# Nanobody variants against a HigA family antidote protein

The target was a HigA family addiction module antidote protein from Pseudomonadota.

Target sequence: MVTTAWHQLSATQGTPPGVPPRAPWHPGHFLNRNYLAPMGLSQTNAARLLGVSRRRLHELVRGQRSMTPDTAIRCALVFRSDATFWLALQAAWDNFQAWKLLRSRPGHAPGIR

Starting nanobody, numbered sequentially along the chain: DVQLVESGGGLVQPGGSLRLSCAASGRTDRIISMGWFRQAPGKEREFIGAIFWIGGITYYAVSEKGRFTISRDNSKNTLYLQMNSLRPEDTAVYYCAAHVAGGRAFSGSAKTYWGQGTLVTVSS

The two are predicted to dock like this:
Amino acid sequence: MVTTAWHQLSATQGTPPGVPPRAPWHPGHFLNRNYLAPMGLSQTNAARLLGVSRRRLHELVRGQRSMTPDTAIRCALVFRSDATFWLALQAAWDNFQAWKLLRSRPGHAPGIR
Amino acid sequence: DVQLVESGGGLVQPGGSLRLSCAASGRTDRIISMGWFRQAPGKEREFIGAIFWIGGITYYAVSEKGRFTISRDNSKNTLYLQMNSLRPEDTAVYYCAAHVAGGRAFSGSAKTYWGQGTLVTVSS
Repeated sequence: MVTTAWHQLSATQGTPPGVPPRAPWHPGHFLNRNYLAPMGLSQTNAARLLGVSRRRLHELVRGQRSMTPDTAIRCALVFRSDATFWLALQAAWDNFQAWKLLRSRPGHAPGIR
Repeated sequence: DVQLVESGGGLVQPGGSLRLSCAASGRTDRIISMGWFRQAPGKEREFIGAIFWIGGITYYAVSEKGRFTISRDNSKNTLYLQMNSLRPEDTAVYYCAAHVAGGRAFSGSAKTYWGQGTLVTVSS
């Protein structure tokens, strides 16, 4: 079958700049592993400290919700980290997922979830 | 870097009380929280409670039921654990931990520093 120009480009290209070469941690997983768990913070206590709902934090930690600028600033204030760092983790995740999808299903309409 | 020294462990009878101290030194300006963990023989290390260094907000393990109180002395960079109504199952090595924001350059990972622990033995 004739391939589209996109399929030809994607088949001949390596991983674009700004896409991690290996699967990155979701920023919520990173938050849990590197901050919440070592500090003994339950999701209930962490949500209280961040000023977000328990559901919002749970979904973030499970990788089911994005690290938004609002959440990144809350993490920076509470954990004395850089808000730009959290957004960079989210961007790396999003870029990897998009590249993975594009490389795994050339020419198919994706069943986006 | 941060150095932590626990003290105050020892032998105590059931029902007794004990106060543990943890002195922090070194680069203490980036501490996020300090807390207490313990490890009984043959068991995994267990979180007890901690204090958020800025603001002084304490938080405890869900299993903690009010026998232990965490406090601090900011002027001495010292964390305390007041343990009351001690039971034989509280016998463990008690560890102080400090969670410190990343280094001078941008860093996303907090670093955890541990003391060497102080033994608490509760028996008659």

All structures and outcomes described here were computed, and none was measured experimentally.

## Mutant 1: aspartate in place of Ile31, methionine in place of Gly108

This mutant ranked far worse than the starting nanobody, which served as the template. Both original binder residues had formed hydrogen bonds through their backbones, Ile31 in CDR1 to target Arg80 and Gly108 in CDR3 to target Tyr35. Methionine may have crowded a close approach that glycine allowed, but the mutant could not be placed reliably on the target.

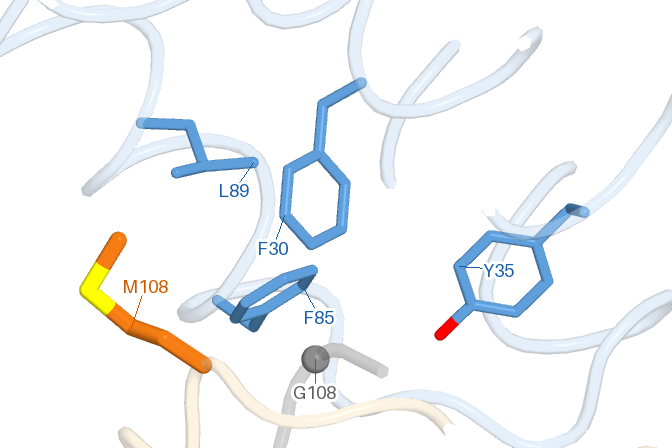
Methionine in place of binder Gly108 near target Phe30, Tyr35, Phe85 and Leu89, with the old residue gray, the new one orange and target residues blue. Dashes in these pictures mark polar contacts in a single prediction; the description keeps to bonds found in a majority of the models.

## Mutant 2: leucine in place of Ser33, threonine in place of Ser109

These changes were predicted to be severely damaging. In the template, Ser33 in CDR1 only grazed target Met39, while Ser109 in CDR3 brushed target Phe30, Asn34 and Tyr35. No dependable complex emerged, so a lack of room for the larger side chains remained conjecture.

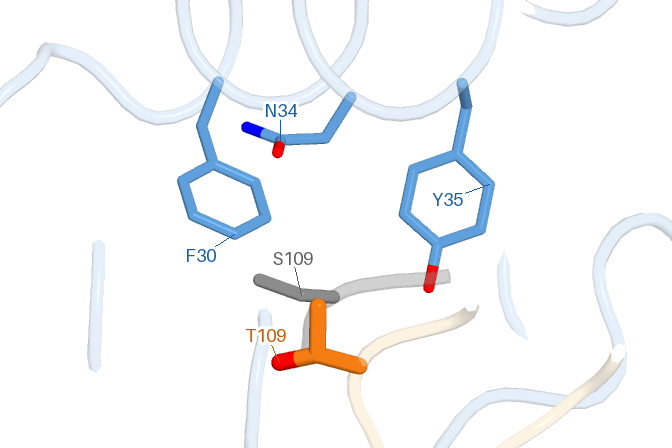
Threonine in place of binder Ser109, overlaid on the template's pose beside target Phe30, Asn34 and Tyr35.

## Mutant 3: tyrosine in place of both Ile32 and Ala110

The two tyrosines were predicted to weaken binding greatly. Binder Ile32 in CDR1 had nestled against target Met39, Phe79 and Arg80, and binder Ala110 in CDR3 against target Tyr35. A large ring with a polar tip might have fitted poorly in the mostly nonpolar site of Ile32, although the binding mode was uncertain and neither change was isolated.

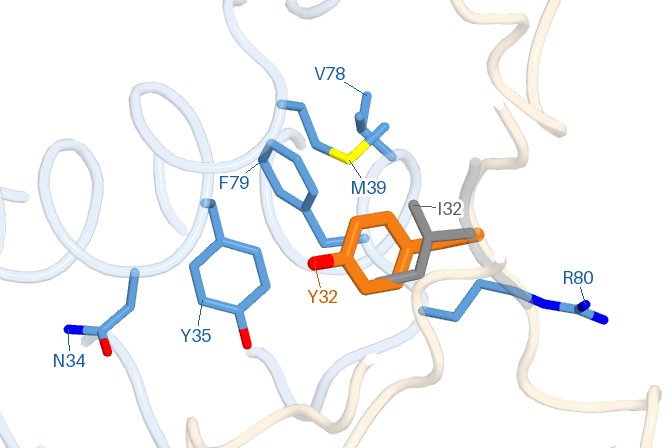
Tyrosine in place of binder Ile32, with nearby target residues including Met39, Phe79 and Arg80.

## Mutant 4: leucine in place of His99, glutamate in place of Ser109

By the score, this CDR3 mutant was far inferior to the template. Binder His99 had rested on target Pro38 and Met39 and hydrogen-bonded to the Pro38 backbone. A leucine side chain cannot form that bond, and glutamate introduced a charge where serine had lightly met target Tyr35 and its neighbors. Either could have contributed, but no trustworthy structure was available to distinguish them.

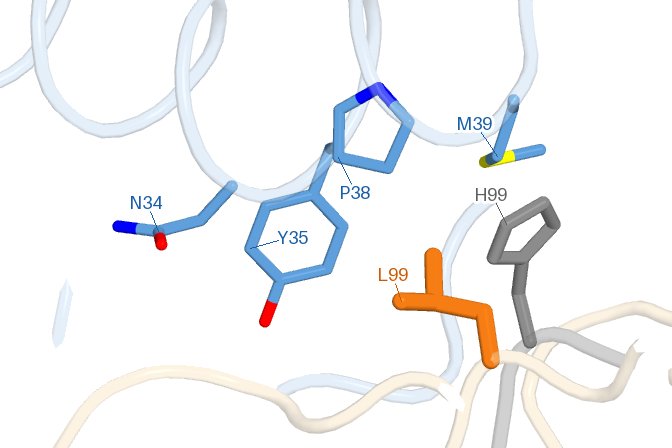
Leucine in place of binder His99 near target Asn34, Tyr35, Pro38 and Met39.

## Mutant 5: valine in place of Phe106, tryptophan in place of Gly108

The pair ranked far worse than the template. Within binder CDR3, valine removed the ring that had lain against target Asp82, while tryptophan added bulk where the glycine backbone had bonded to target Tyr35. The interface was unresolved, and crowding or a change in loop shape was one plausible cause.

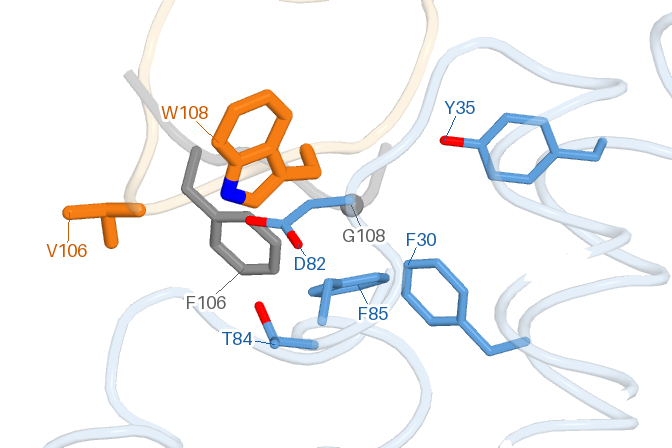
Valine in place of binder Phe106 and tryptophan in place of Gly108, near target Tyr35, Asp82 and Phe85.

## Mutant 6: tryptophan in place of Arg30, aspartate in place of His99

Much weaker binding was predicted for this combination. Binder Arg30 in CDR1 had made only glancing contact with target Arg80, whereas binder His99 had engaged target Pro38 and Met39. As in mutant 4, no reliable complex was obtained, which suggested a role for the histidine without excluding an effect of the accompanying changes.

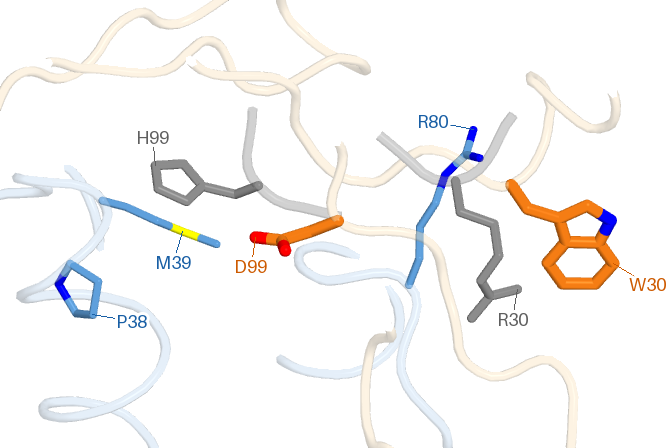
Tryptophan in place of binder Arg30 and aspartate in place of His99, with target Pro38, Met39 and Arg80.

## Mutant 7: tryptophan in place of Tyr59, tyrosine in place of Ala110

This mutant ranked worse than the template. In CDR2, binder Trp59 kept the hydrogen bond to the target Met39 backbone and the packing against Met39 and Leu41, adding Gly40. Binder Tyr110 bonded to the target Asn34 backbone and lay against Asn34, Tyr35 and Met39. Binder Ala101 and Phe106 also reached target Arg80 and Thr84, respectively. These added contacts did not explain the lower rank.

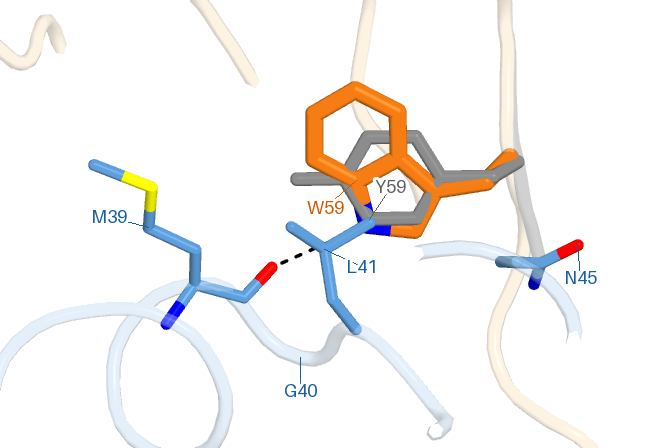
Tryptophan in place of binder Tyr59 beside target Met39, Gly40, Leu41 and Asn45.

## Mutant 8: lysine in place of Arg30, arginine in place of Phe106

The changes were predicted to be tolerated, ranking about level with the template, and were not carried forward. Binder Lys30 skimmed target Arg80 much as arginine had. Binder Arg106 gave up the ring's packing against target Asp82 and only brushed Asp82 and Phe85, suggesting that this packing was dispensable.

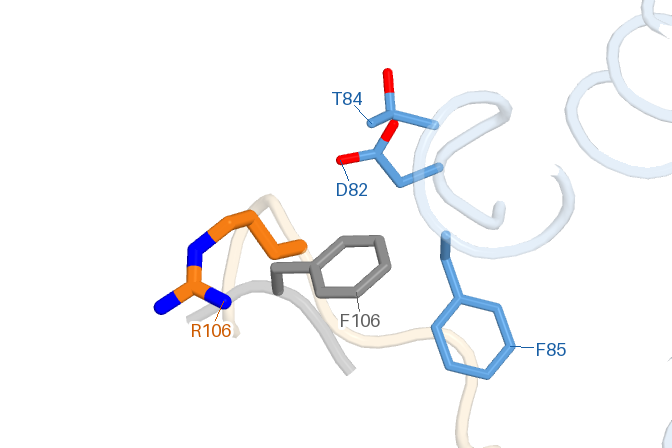
Arginine in place of binder Phe106 near target Asp82, Thr84 and Phe85.

## Mutant 9: tyrosine in place of both Asp29 and Ile32

This CDR1 pair was predicted to be highly damaging. The backbone of binder Asp29 had bonded to target Arg80, and binder Ile32 had fitted against target Met39, Phe79 and Arg80. The mutant's position on the target was uncertain, as in mutant 3, consistent with tyrosine being too bulky at position 32.

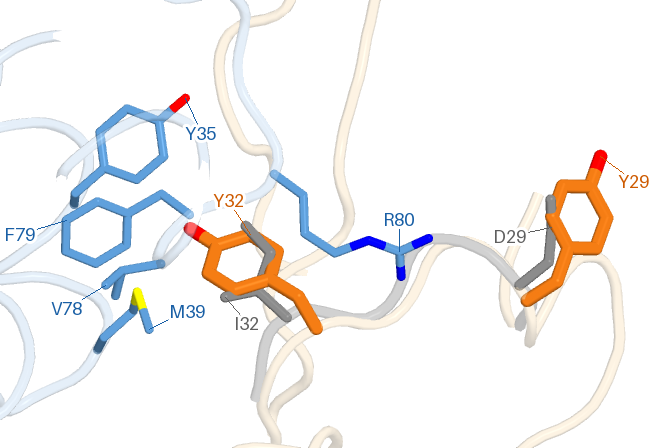
Tyrosines in place of binder Asp29 and Ile32, overlaid on the template's pose near target Met39, Phe79 and Arg80.

## Mutant 10: phenylalanine in place of Tyr59, leucine in place of Gly108

The mutant was inferior by the score. Phenylalanine lacked the hydroxyl with which binder Tyr59 had bonded to the target Met39 backbone, and leucine enlarged the CDR3 glycine beside target Tyr35. New contacts could not be assigned reliably, as with the earlier replacements of Gly108.

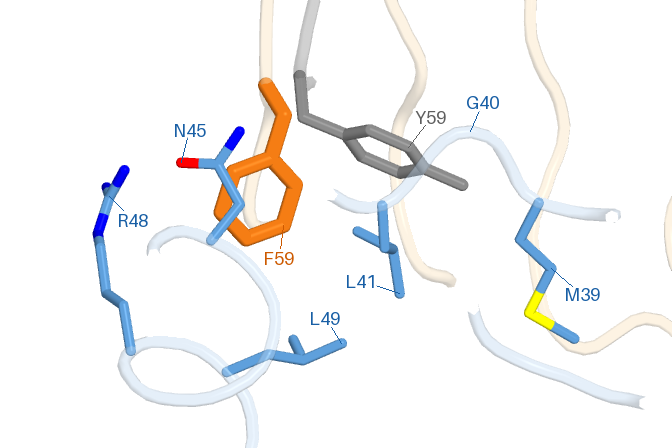
Phenylalanine in place of binder Tyr59, with target residues including Met39, Gly40 and Leu41.

## Mutant 11: asparagine in place of Gly55, phenylalanine in place of Ala110

These changes were predicted to strengthen binding, and the mutant became the template. Where alanine had met only target Tyr35, binder Phe110 spanned Tyr35, Pro38 and Met39. Binder Asn55 in CDR2 merely grazed target Leu49, so burial of nonpolar surface by the ring seemed the likelier contributor, although it was not tested alone.

Elsewhere, binder Phe52 reached target Phe79, binder Tyr59 met target Asn45, and the binder Thr58 backbone bonded to target Arg48. Binder Asp29 lost its bond to target Arg80, and framework Phe47 its contact with target Gly40.

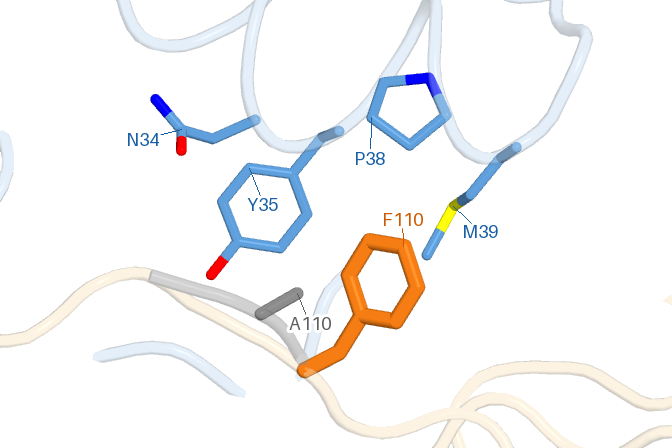
Phenylalanine in place of binder Ala110 beside target Asn34, Tyr35, Pro38 and Met39.

## Mutant 12: proline in place of Ile32, glycine in place of Ser109

Against the new template, this mutant ranked far worse. Binder Ile32 had still contacted target Met39, Phe79 and Arg80, and the binder Ser109 backbone had bonded to target Tyr35. Proline may have distorted CDR1, or glycine loosened CDR3, but the modelled complex was too uncertain to tell.

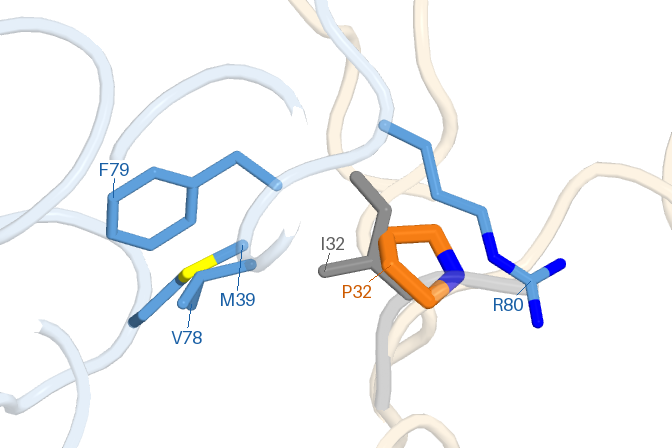
Proline in place of binder Ile32 near target Met39, Val78, Phe79 and Arg80.

## Mutant 13: leucine in place of Tyr59, proline in place of Ser109

The combination was predicted to be advantageous and was carried forward. Binder Pro109 exchanged serine's backbone bond to target Tyr35 for packing against Asn34 and Tyr35. Binder Leu59 retained contact with target Asn45 but lost Leu41 and the bond to the Met39 backbone. Nearby, binder Ile54 reached target Val78, binder Asn55 bonded to the target Leu49 backbone, and binder Phe52 left target Phe79. Proline may have steadied CDR3 enough to offset the lost bonds, though the two effects were not separated.

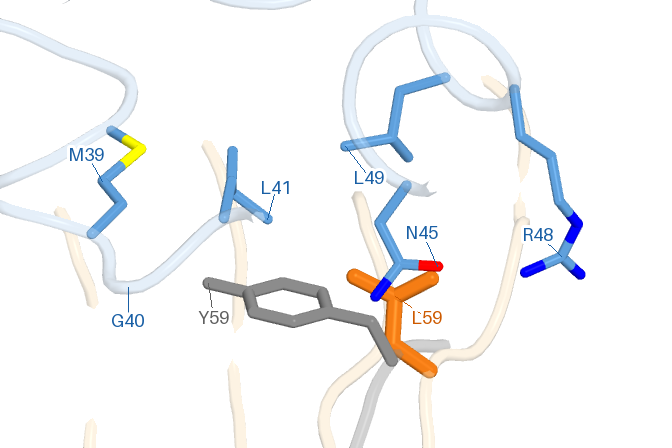
Leucine in place of binder Tyr59, with target residues including Met39, Leu41 and Asn45.

## Mutant 14: phenylalanine in place of Ile57, tyrosine in place of Leu59

Superior by the score, this CDR2 mutant became the template. Binder Phe57 kept isoleucine's contacts with target Arg48 and Leu49 and extended to Asn45. The restored binder Tyr59 again bonded to the target Met39 backbone and lay against Gly40 and Leu41. Binder Phe52 regained target Phe79. Together, the rings apparently outweighed the loss of the hydrogen bonds from binder Asn55 and Thr58 and of the contact between binder Ile54 and target Val78.

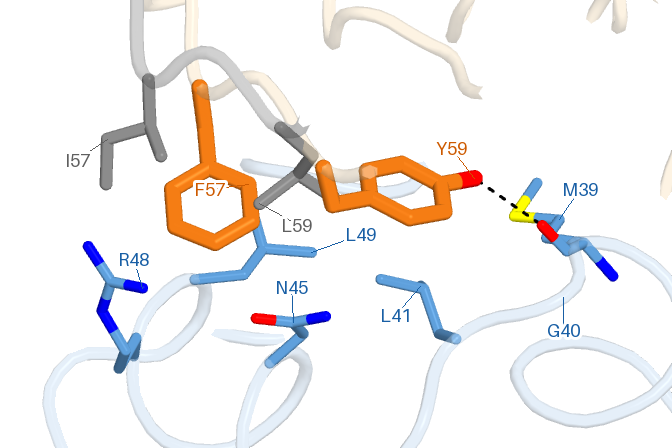
Phenylalanine in place of binder Ile57 and tyrosine in place of Leu59, near target Met39, Leu41, Asn45, Arg48 and Leu49.

## Mutant 15: asparagine in place of Arg30, tyrosine in place of Phe57

The changes were predicted to weaken binding. Binder Asn30, like arginine, hardly contacted target Arg80. Binder Tyr57 preserved the ring's packing and added hydrogen bonds to the backbone and side chain of target Asn45, while binder Asp29 regained its bond to target Arg80. The contacts did not account for the decline, although the new bonds may not have repaid the cost of stripping water from the hydroxyl.

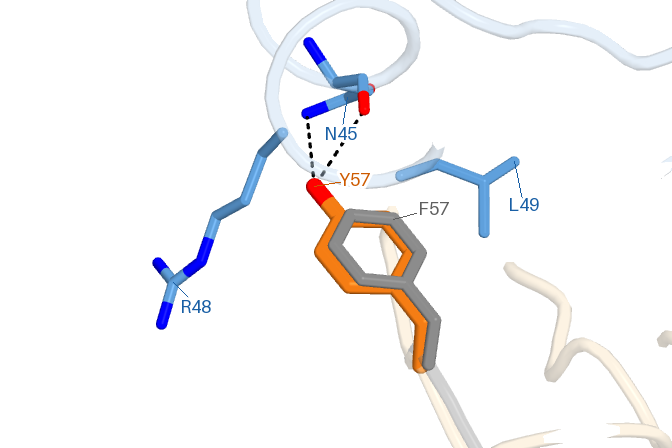
Tyrosine in place of binder Phe57 beside target Asn45, Arg48 and Leu49.

## Mutant 16: leucine in place of both Phe57 and Phe110

The double leucine mutant ranked far worse than the template. Binder Leu57 held target Leu49 but lost Asn45 and Arg48, and binder Leu110 held target Tyr35 and Met39 but lost Pro38. Binder Phe52, Ile54 and Pro109 also parted from target Phe79, Leu77 and Tyr35, respectively. Contacts gained by binder Asp29 and Phe106 along target Arg80 to Asp82 evidently did not compensate, suggesting that one or both rings were needed to cover the helical surface.

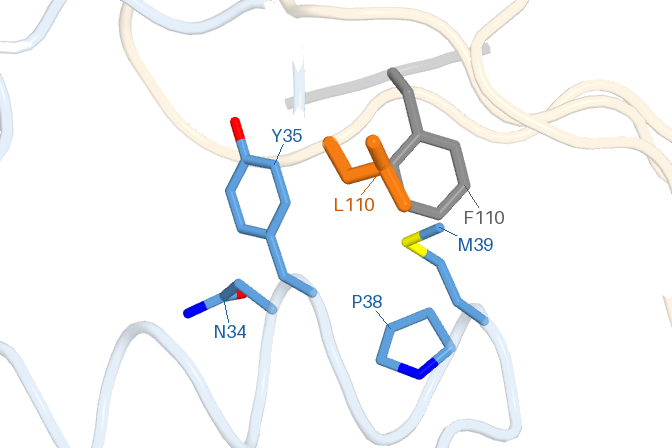
Leucine in place of binder Phe110 near target Asn34, Tyr35, Pro38 and Met39.

## Mutant 17: phenylalanine in place of Tyr59, tyrosine in place of Phe110

This exchange was predicted to be damaging. Binder Phe59 stayed against target Gly40 and Leu41 but lacked the bond to the Met39 backbone. Binder Tyr110 gained a bond to the target Asn34 backbone while losing Pro38, and binder Ile32 lost target Met39. The hydroxyl may have been useful at position 59, unfavorable at position 110, or both.

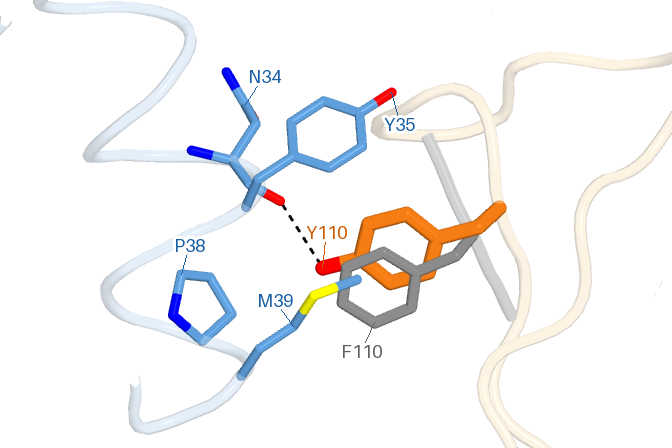
Tyrosine in place of binder Phe110 beside target Asn34, Tyr35, Pro38 and Met39.

## Mutant 18: methionine in place of Phe52, threonine in place of Pro109

By the score, the mutant was inferior to the template. Binder Phe52 in CDR2 had bridged target Met39, Leu41, Leu49, Val78 and Phe79, of which methionine retained only Leu49 and Phe79. Binder Thr109 traded proline's packing for a backbone bond to target Tyr35, and binder Ile54 lost target Leu77. Reduced nonpolar packing plausibly outweighed the backbone bonds regained by binder Asp29 and Gly108 and a new contact between binder Phe47 and target Met39.

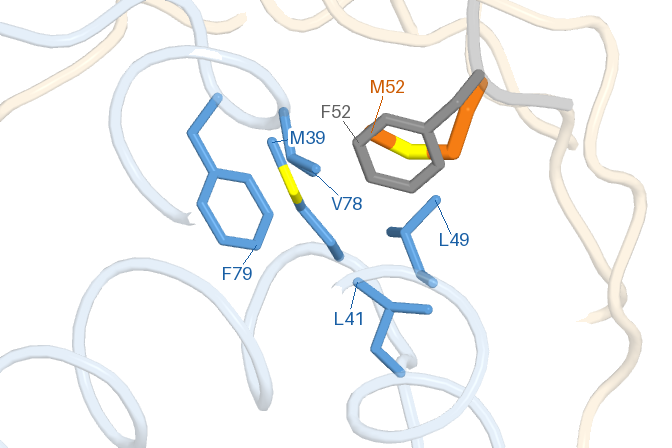
Methionine in place of binder Phe52 among target Met39, Leu41, Leu49, Val78 and Phe79.

## The final design and the target's preferences

Mutant 14 was the best overall, ranking far better than the starting nanobody, with a confidently predicted interface. It carried asparagine in place of Gly55, phenylalanine in place of Ile57, proline in place of Ser109 and phenylalanine in place of Ala110.

Final sequence: DVQLVESGGGLVQPGGSLRLSCAASGRTDRIISMGWFRQAPGKEREFIGAIFWINGFTYYAVSEKGRFTISRDNSKNTLYLQMNSLRPEDTAVYYCAAHVAGGRAFSGPFKTYWGQGTLVTVSS

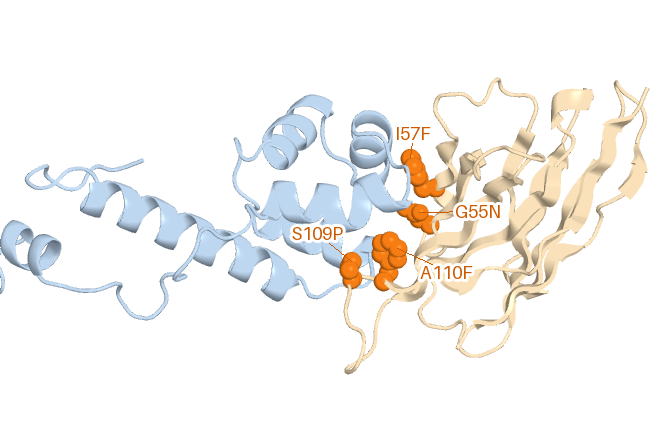
The whole final complex, with the target pale blue, the binder pale orange and side chains that differ from the start as orange spheres.

Because every mutant carried two changes, preferences at single positions remained inferences. The predictions favored broad nonpolar coverage of the target helices around Met39. In binder CDR2, this meant phenylalanine at position 52 across the hydrophobic patch, Ile54 against target Leu77, and phenylalanine at 57 along target Asn45, Arg48 and Leu49. Alongside Phe57, tyrosine at 59 supplied a hydrogen bond to the target Met39 backbone, although leucine had been accommodated in an earlier template.

In binder CDR3, the predictions favored proline at 109 against target Asn34 and Tyr35, phenylalanine at 110 over target Tyr35, Pro38 and Met39, and retention of His99 beside target Met39. In CDR1, they favored the branched, nonpolar Ile32 against target Met39, Phe79 and Arg80, with the binder Ile31 backbone bonded to that arginine.

The changes to avoid, by these predictions, were tyrosine or proline at binder position 32, bulky residues at 108, leucine or aspartate at 99, nonaromatic replacements for the rings at 52, 57 and 110, and added hydroxyls at 57 or 110. Extra hydrogen bonds did not reliably improve the rank, and well-fitted rings on the target's helices were the better guide.